Mutating a nanobody against a winged helix-turn-helix regulator

The target is a winged helix-turn-helix transcriptional regulator from Actinomadura, or possibly one domain of it: MITTNRFSSSIWDDVEHAILRAAQRPSTCREIATVAGLTPDTVKTQIDVQARGGLIVQSVDGGVRYQLTVAGWKRLFALADTARPGQQAAA

The binder starts as this nanobody, with residues numbered sequentially along each chain: QVQLVESGGGLVQAGGSLRLSCAASGFVFSVWRMEWYRQAPGKEREGLAEVNPSGHGTRYADSVKGRFTISRDNAKNTVYLQMNSLKPEDTAVYYCNVFILTRSDRIEPYWGQGTQVTVSA

Folding the sequences together gives this model.
């Protein structure tokens, strides 16, 4: 039995993109979830992934807020330009 | 409730053009990539085109590349398919589609009702 999943792999790029876009300003997990249309639990899990990847950091002002690193900004622009990571032509 | 409503289908002569629209509601439109599919009678549903959330990244099936153009307007919650140089084999019901991560952490497809495109010789 053959299952087709040719579009499902792109959805996590869309989730990543939405979170990075929402974090352009220092934002709480709840604020990001509202803007992205995602649950807070999904956002928290994905923020942990993106932080391990060096894309997001916590702010040190009052409350737990998240903002993009330089790498996060670069990733955000790359997601806006292409459907898939690693398909970029060599510069 | 996720709703996708296609329009713009009709009868057109070979070599002609049509522009399809898909009005979207019930989800945060600008987050998710949008896609167009078609299905001719007795055939499997075929993916044609996709556009990323920003509108800048697009991808096409070989059968329509160079003839069809997908685009979106995030201010209007609408995705489009411009179809040029139409052939009789393009005759099908055309559907817009979105895959969304649901609250249950599952990726679920949503489809419109479809719009009929008929290309006469």
């Amino acid at each position: 039995m053959i299952t087709t999943n040719r579009f499902s792999s792109s959805i996590w790029d869309d989730v990543e993109h939405a979170i990075l876009r929402a974090a352009q300003r220092p934002s709480t997990c709840r604020e990001i979830a509202t803007v992205a249309g995602l649950t807070p639990d999904t956002v928290k899990t994905q923020i942990d992934v993106q932080a391990r990847g060096g894309l997001i950091v916590q702010s040190v002002d009052g409350g737990v807020r998240y903002q993009l690193t330089v790498a996060g900004w670069k990733r955000l622009f790359a997601l806006a330009d292409t459907a898939r990571p690693g398909q970029q032509a060599a510069a | 409730q996720v709703q996708l409503v296609e329009s713009g289908g009709g009868l057109v002569q070979a070599g002609g053009s049509l522009r399809l629209s898909c009005a979207a509601s019930g989800f945060v439109f600008s987050v998710w990539r949008m896609e167009w599919y078609r299905q001719a009678p007795g055939k499997e549903r075929e993916g044609l085109a996709e556009v990323n959330p920003s509108g800048h990244g697009t991808r096409y099936a070989d059968s329509v590349k160079g003839r069809f153009t997908i685009s979106r307007d995030n201010a209007k919650n609408t995705v489009y398919l411009q179809m040029n140089s139409l052939k009789p084999e393009d005759t099908a019901v055309y559907y817009c589609n979105v895959f969304i991560l649901t609250r249950s952490d599952r990726i679920e497809p949503y489809w419109g009702q479809g719009t009929q495109v008929t290309v006469s010789a």

All structures here are computed, and each outcome reflects a prediction about the interface rather than a measured affinity.

What happens with isoleucine in place of Pro53 in the binder's CDR2 loop and leucine in place of Ile107 in CDR3? The pair is predicted to be deleterious relative to the parent, the best design so far, which here is the starting nanobody. One mutation frees a backbone constrained by proline, and the other moves a side-chain branch. Neither design can be placed reliably on the target, so contacts cannot explain the result.

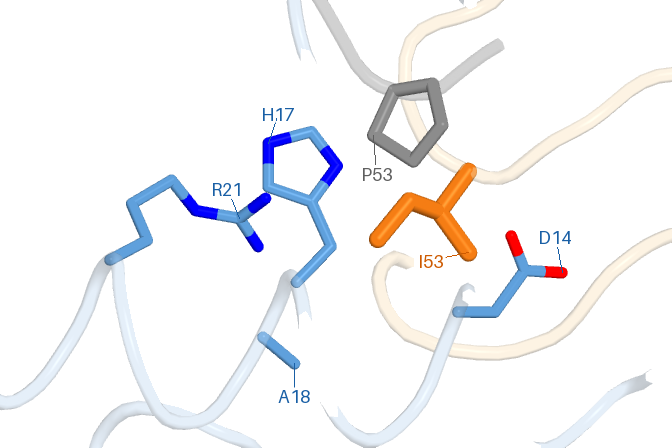
Isoleucine in place of binder Pro53, with the old side chain in gray, the new one in orange, and target Asp14, His17, Ala18 and Arg21 in blue. Only one of the repeated predictions is pictured each time, with dashes for its possible hydrogen bonds; the text follows the consensus of the predictions, so the two can differ.

How does the binder fare with glutamine in place of Val31 in CDR1 and lysine in place of Glu50 in CDR2? This trial is also predicted to be deleterious. It makes a small hydrophobic residue polar and reverses a charge. Either could be costly, but the binding mode remains uncertain and the effects cannot be separated.

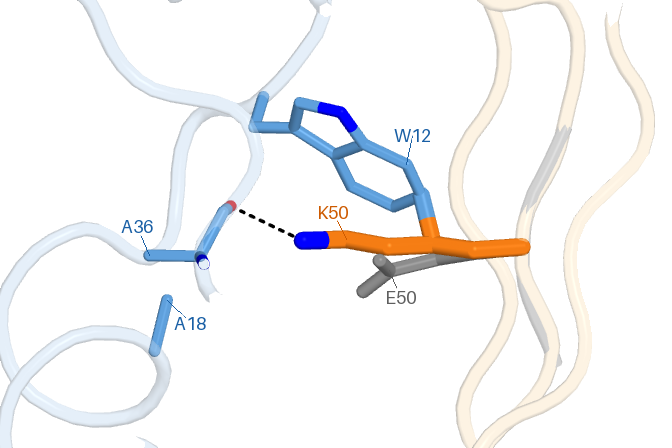
Lysine in place of binder Glu50, with the parent overlaid on the new pose and target Trp12, Ala18 and Ala36 drawn.

What about isoleucine in place of Ser30 in CDR1, with threonine in place of Leu101 in CDR3? Together they are predicted to be deleterious. One binder loop gains hydrophobic bulk while the other loses it, and there is no dependable model of the complex to show which matters.

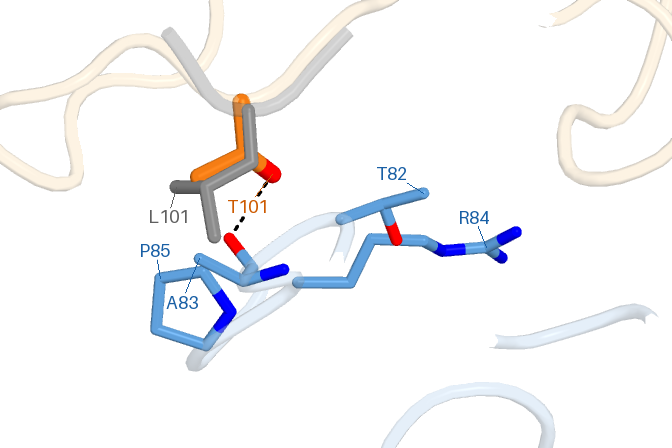
Threonine in place of binder Leu101, with the parent overlaid on the new pose beside target Thr82, Ala83, Arg84 and Pro85.

Does methionine in place of the binder's Leu101 make a difference alone? It is predicted to be deleterious. Methionine is still hydrophobic but is unbranched and more flexible, so shape may count here. With the docking unresolved, that is only an inference.

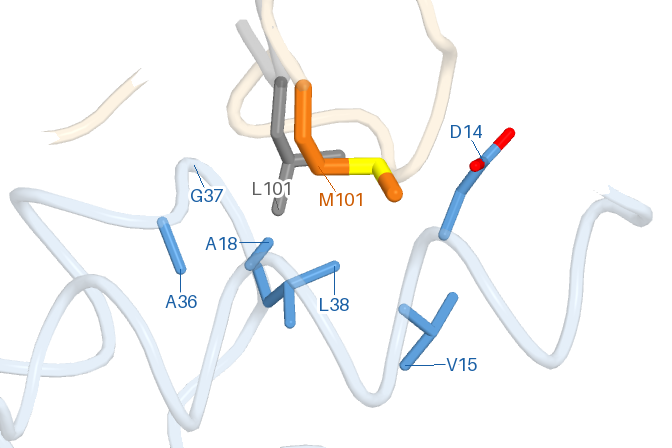
Methionine in place of binder Leu101, with the parent overlaid on the new pose near target Asp14, Val15, Ala18 and Leu38.

What does lysine in place of Pro53 do in CDR2? The prediction is again deleterious, with no trustworthy contacts to interpret. Both trials that remove this proline fall behind the parent, which may mean that the binder loop benefits from its compact, rigid ring.

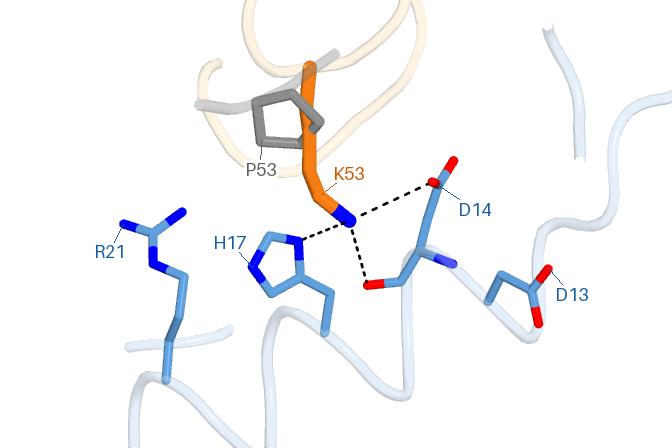
Lysine in place of binder Pro53, shown with target Asp13, Asp14, His17 and Arg21.

How does CDR2 respond to threonine in place of Asn52 and asparagine in place of Ser54? These mutations are predicted to be deleterious. Both binder positions stay polar, but their hydrogen-bonding groups now reach different distances. The complex is too uncertain to tie the loss to a particular bond.

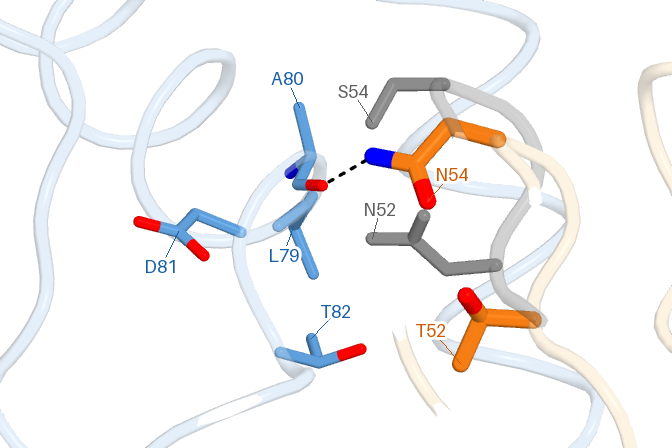
Threonine in place of binder Asn52 and asparagine in place of Ser54, with target Leu79, Ala80, Asp81 and Thr82.

What if the binder has serine in place of Asn52 and, in CDR3, glycine in place of Asp105? The combination is predicted to be deleterious, so the starting nanobody remains the parent. Serine shortens a polar side chain, while glycine removes a charge and loosens the backbone. Again, no reliable structure shows the cause.

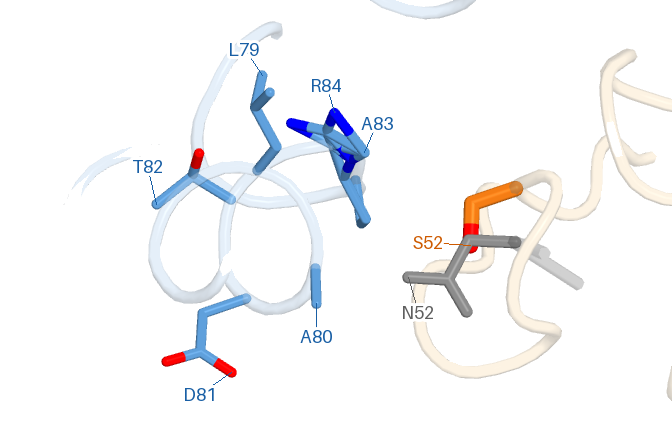
Serine in place of binder Asn52, beside the target stretch from Leu79 to Arg84.

What comes of serine in place of Arg103 in CDR3? This mutation is predicted to be beneficial and is carried forward. The binder can now be placed on the target, yet its Ser103 makes no consistent contact there. The gain may come from removing a long, positively charged side chain that interfered with docking or loop shape, though the contacts do not establish this.

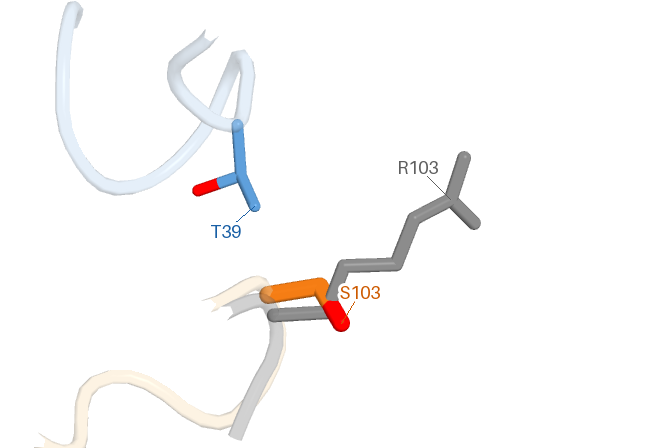
Serine in place of binder Arg103, shown with target Thr39.

How does the binder's framework take methionine in place of Leu48 and proline in place of Ala49? The pair is predicted to be strongly beneficial, and both mutations join Ser103 in the new parent. The old residues only graze target Phe7, and the new ones have no lasting contact with the target, but the whole binder shifts.

In that shift, binder Glu50 and Arg59 leave target Phe7, and binder Tyr37 loses a hydrogen bond to the backbone of target Asn5. Binder Arg33 now rests against target Ser10 and hydrogen bonds to the backbone of target Ala83, although it also nears the like charge of target Arg84. The effect therefore looks indirect, perhaps arising from a change in the strand that leads into CDR2.

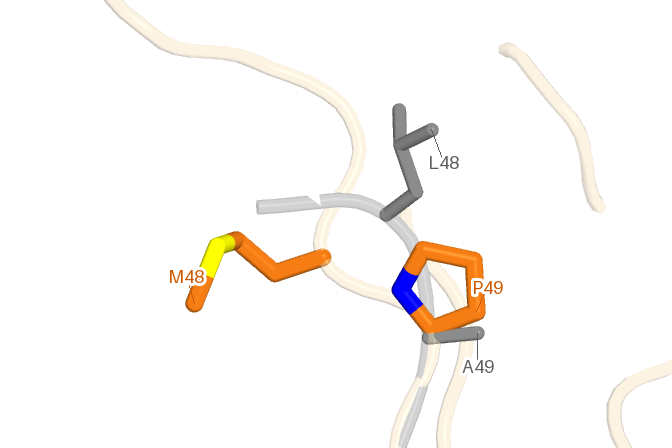
Methionine in place of binder Leu48 and proline in place of Ala49, with the parent overlaid on the new pose and no target residue near enough to draw.

What is the effect of isoleucine in place of Leu101 in CDR3? It is predicted to be strongly deleterious. In the parent, binder Leu101 lies against target Trp12 and Val15, a hydrophobic patch on a helix, whereas the variant has no well-defined binding mode. Isoleucine branches closer to the backbone, and that shape may fit poorly among this parent's surrounding side chains.

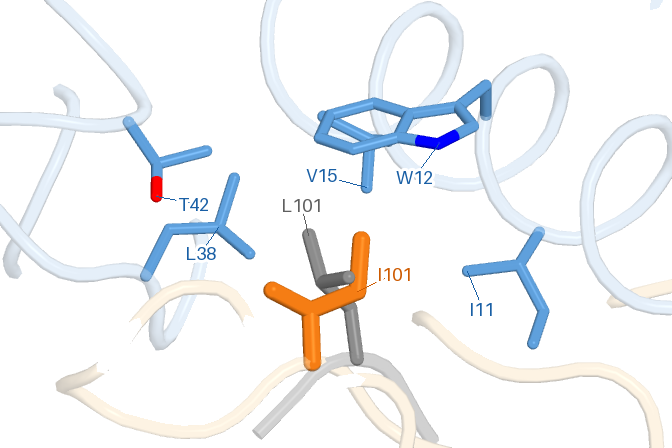
Isoleucine in place of binder Leu101, with target Ile11, Trp12, Val15, Leu38 and Thr42.

Where do leucine in place of Met48 and serine in place of Asn52 leave the binder? The predicted effect is strongly deleterious, and the docking becomes uncertain. Framework Met48 has no regular partner on the target, but binder Asn52 hydrogen bonds to the backbone of target Leu79, Ala80 and Thr82, where a helix ends. Serine may be too short to keep those bonds, although this trial alone cannot assign the loss.

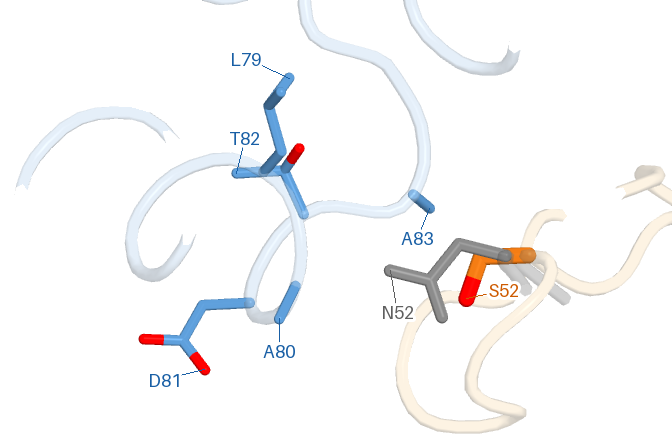
Serine in place of binder Asn52, with target residues Leu79 through Ala83.

How about glutamine in place of Ser30 in CDR1? This is predicted to be strongly deleterious. Either residue only brushes target Arg21, so the local contacts explain little. Farther away, binder Glu50 loses its salt bridge to target Arg84 and binder Asn52 loses its bond to the backbone of target Leu79, while binder Glu35 picks up contact with target Phe7. The longer side chain may nudge the binder enough to disturb its polar contacts in CDR2.

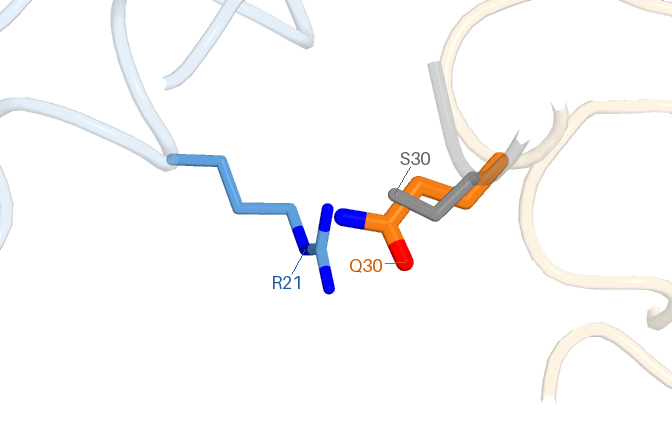
Glutamine in place of binder Ser30, next to target Arg21.

What does leucine in place of the binder's Met48 do by itself? It is predicted to be neutral, and the parent keeps methionine. Neither side chain engages the target consistently. Because this position accepts both, the earlier framework gain most likely belongs to Pro49, and the large loss in the paired trial most likely comes from serine in place of Asn52.

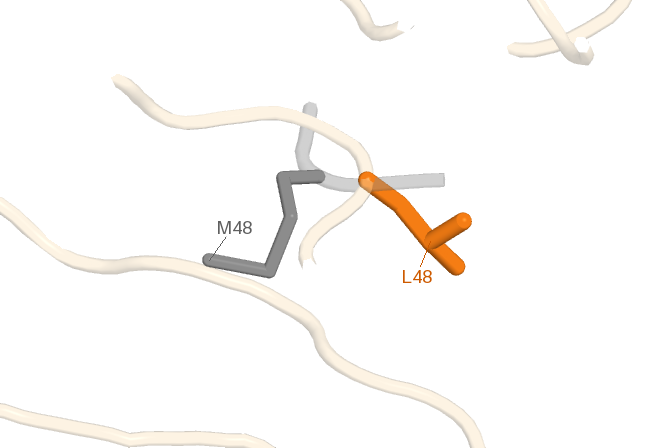
Leucine in place of binder Met48, with no target residue close enough to show.

What follows from lysine in place of Glu50 in CDR2 and valine in place of Ile107 in CDR3? The two are predicted to be strongly deleterious. In the parent, binder Glu50 forms a salt bridge with target Arg84, and binder Ile107 sits against target Ser8 and Ile11. The variant cannot be docked with confidence. Lysine would turn an attraction into a repulsion and valine would offer less packing surface, so either could be responsible.

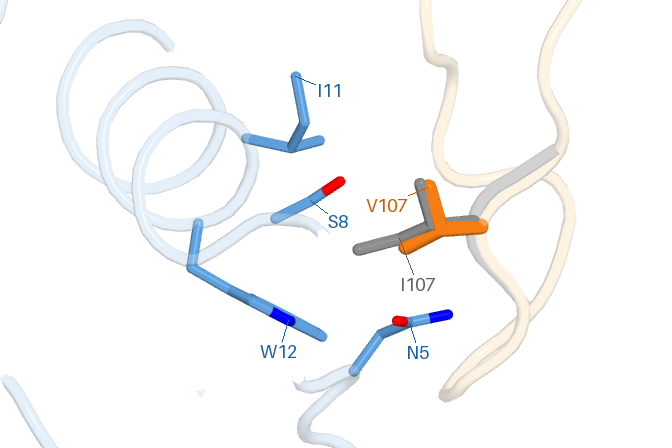
Valine in place of binder Ile107, with the variant overlaid on the parent's pose near target Asn5, Ser8, Ile11 and Trp12.

And leucine in place of the binder's Ile107, with nothing else changed? The prediction is strongly deleterious. The parent's packing against target Ser8 and Ile11 gives way to an unresolved complex. Since leucine matches isoleucine in size and is similarly hydrophobic, the position of the branch probably matters, either for packing or for the shape of CDR3.

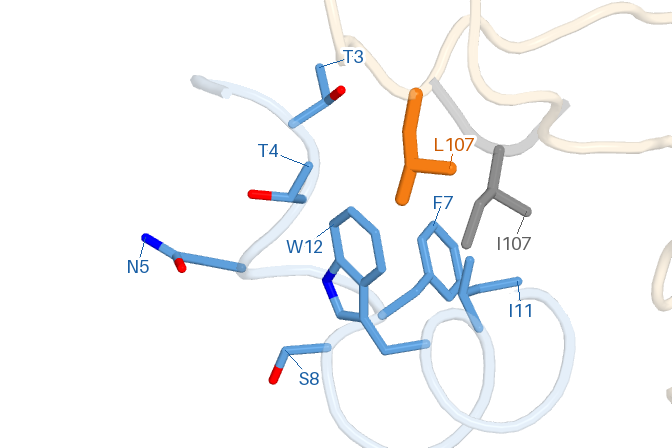
Leucine in place of binder Ile107, with target residues including Phe7, Ser8, Ile11 and Trp12.

How does CDR3 fare with valine in place of Phe99 and isoleucine in place of Leu101? This pair is predicted to be beneficial, and the variant becomes the parent. Binder Phe99 presses against target Ile11, which the smaller Val99 only skims. Binder position 101 meanwhile moves from target Trp12 and Val15 to Ile11 and Trp12. Elsewhere, binder Val28 meets target Ala36 and binder Asp105 gains packing and a hydrogen bond with target Thr39, while binder Ile107 loses target Ser8.

Ile101 alone is predicted to be strongly deleterious, so Val99 changes how it is received. Removing the aromatic ring plausibly makes room for isoleucine to settle against target Ile11. Val99 is not tested with Leu101, so its value alone is unknown.

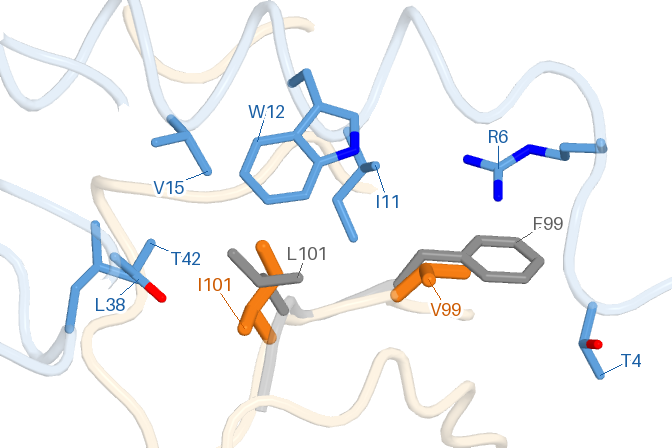
Valine in place of binder Phe99 and isoleucine in place of Leu101, with target residues including Ile11, Trp12, Val15 and Leu38.

What happens with asparagine in place of Ser54 in CDR2 and asparagine in place of Ile107 in CDR3? The result is predicted to be strongly deleterious, and the parent stays. Binder Ser54 fits against target Ala80 and hydrogen bonds to its backbone, while binder Ile107 contacts target Ile11. The variant has no reliable placement. Asparagine may be too large for the first site or too polar for the second, and the trial does not distinguish them.

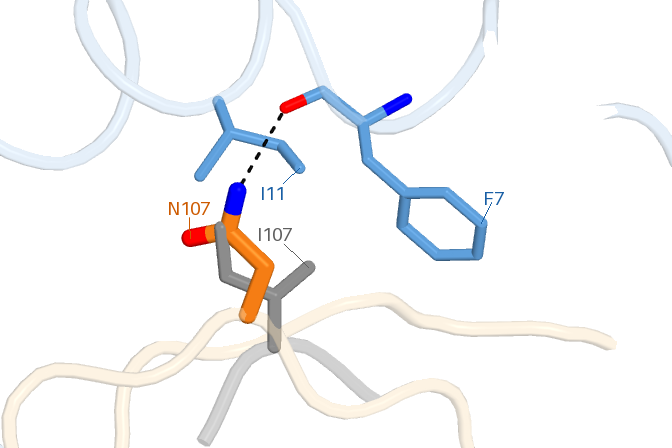
Asparagine in place of binder Ile107, shown with target Phe7 and Ile11.

The best design overall carries Met48, Pro49, Val99, Ile101 and Ser103, a set predicted to be strongly beneficial relative to the start, and its interface is modelled with confidence. Its sequence is: QVQLVESGGGLVQAGGSLRLSCAASGFVFSVWRMEWYRQAPGKEREGMPEVNPSGHGTRYADSVKGRFTISRDNAKNTVYLQMNSLKPEDTAVYYCNVVIITSSDRIEPYWGQGTQVTVSA

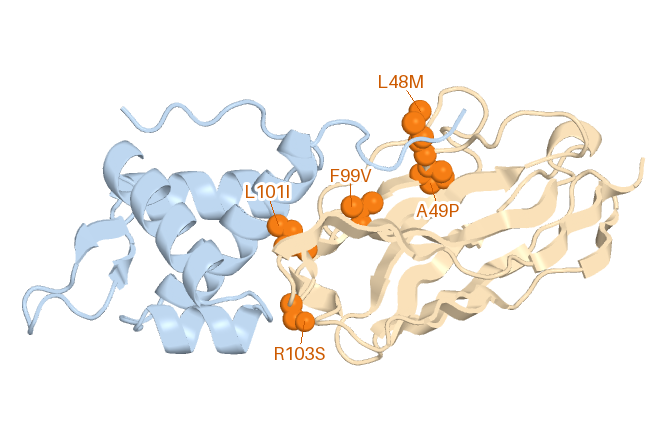
The whole final complex, with the target in pale blue, the binder in pale orange and the side chains that differ from the start as orange spheres.

For this target, the predictions favor closely fitted hydrophobic side chains along the helix that bears Ile11, Trp12 and Val15. Binder Ile101 covers target Ile11 and Trp12, binder Ile107 adds to the packing on Ile11, and binder Trp32 spans target Ile11, Asp14, Val15 and Leu38. Farther along, binder Pro53 meets target Asp14 and His17, binder Val31 meets target Ala18 and Ala36, and binder Val28 also reaches Ala36.

Around that patch, they favor polar groups with the right charge and reach. Binder Arg33 pairs with target Asp14, and binder Glu50 pairs with target Arg84, perhaps offsetting the nearby positive charges of binder Arg33 and Arg59. The amide of binder Asn52 and the small Ser54 hydrogen bond to the target backbone around Ala80, while binder Asp105 bonds to target Thr39 and Thr42. Several of these roles rest on the modelled structure, without a single mutation to test them.

The predictions also favor binder Pro49 and Ser103, neither of which holds a steady target contact, and accept leucine or methionine at position 48. They argue against glutamine at binder position 30, serine at 52, lysine at 53 and leucine at 107, and, from paired mutations only, against reversing the charge of Glu50. Binder positions 99 and 101 are best chosen together, since Ile101 is favored alongside a small valine and strongly disfavored alongside phenylalanine.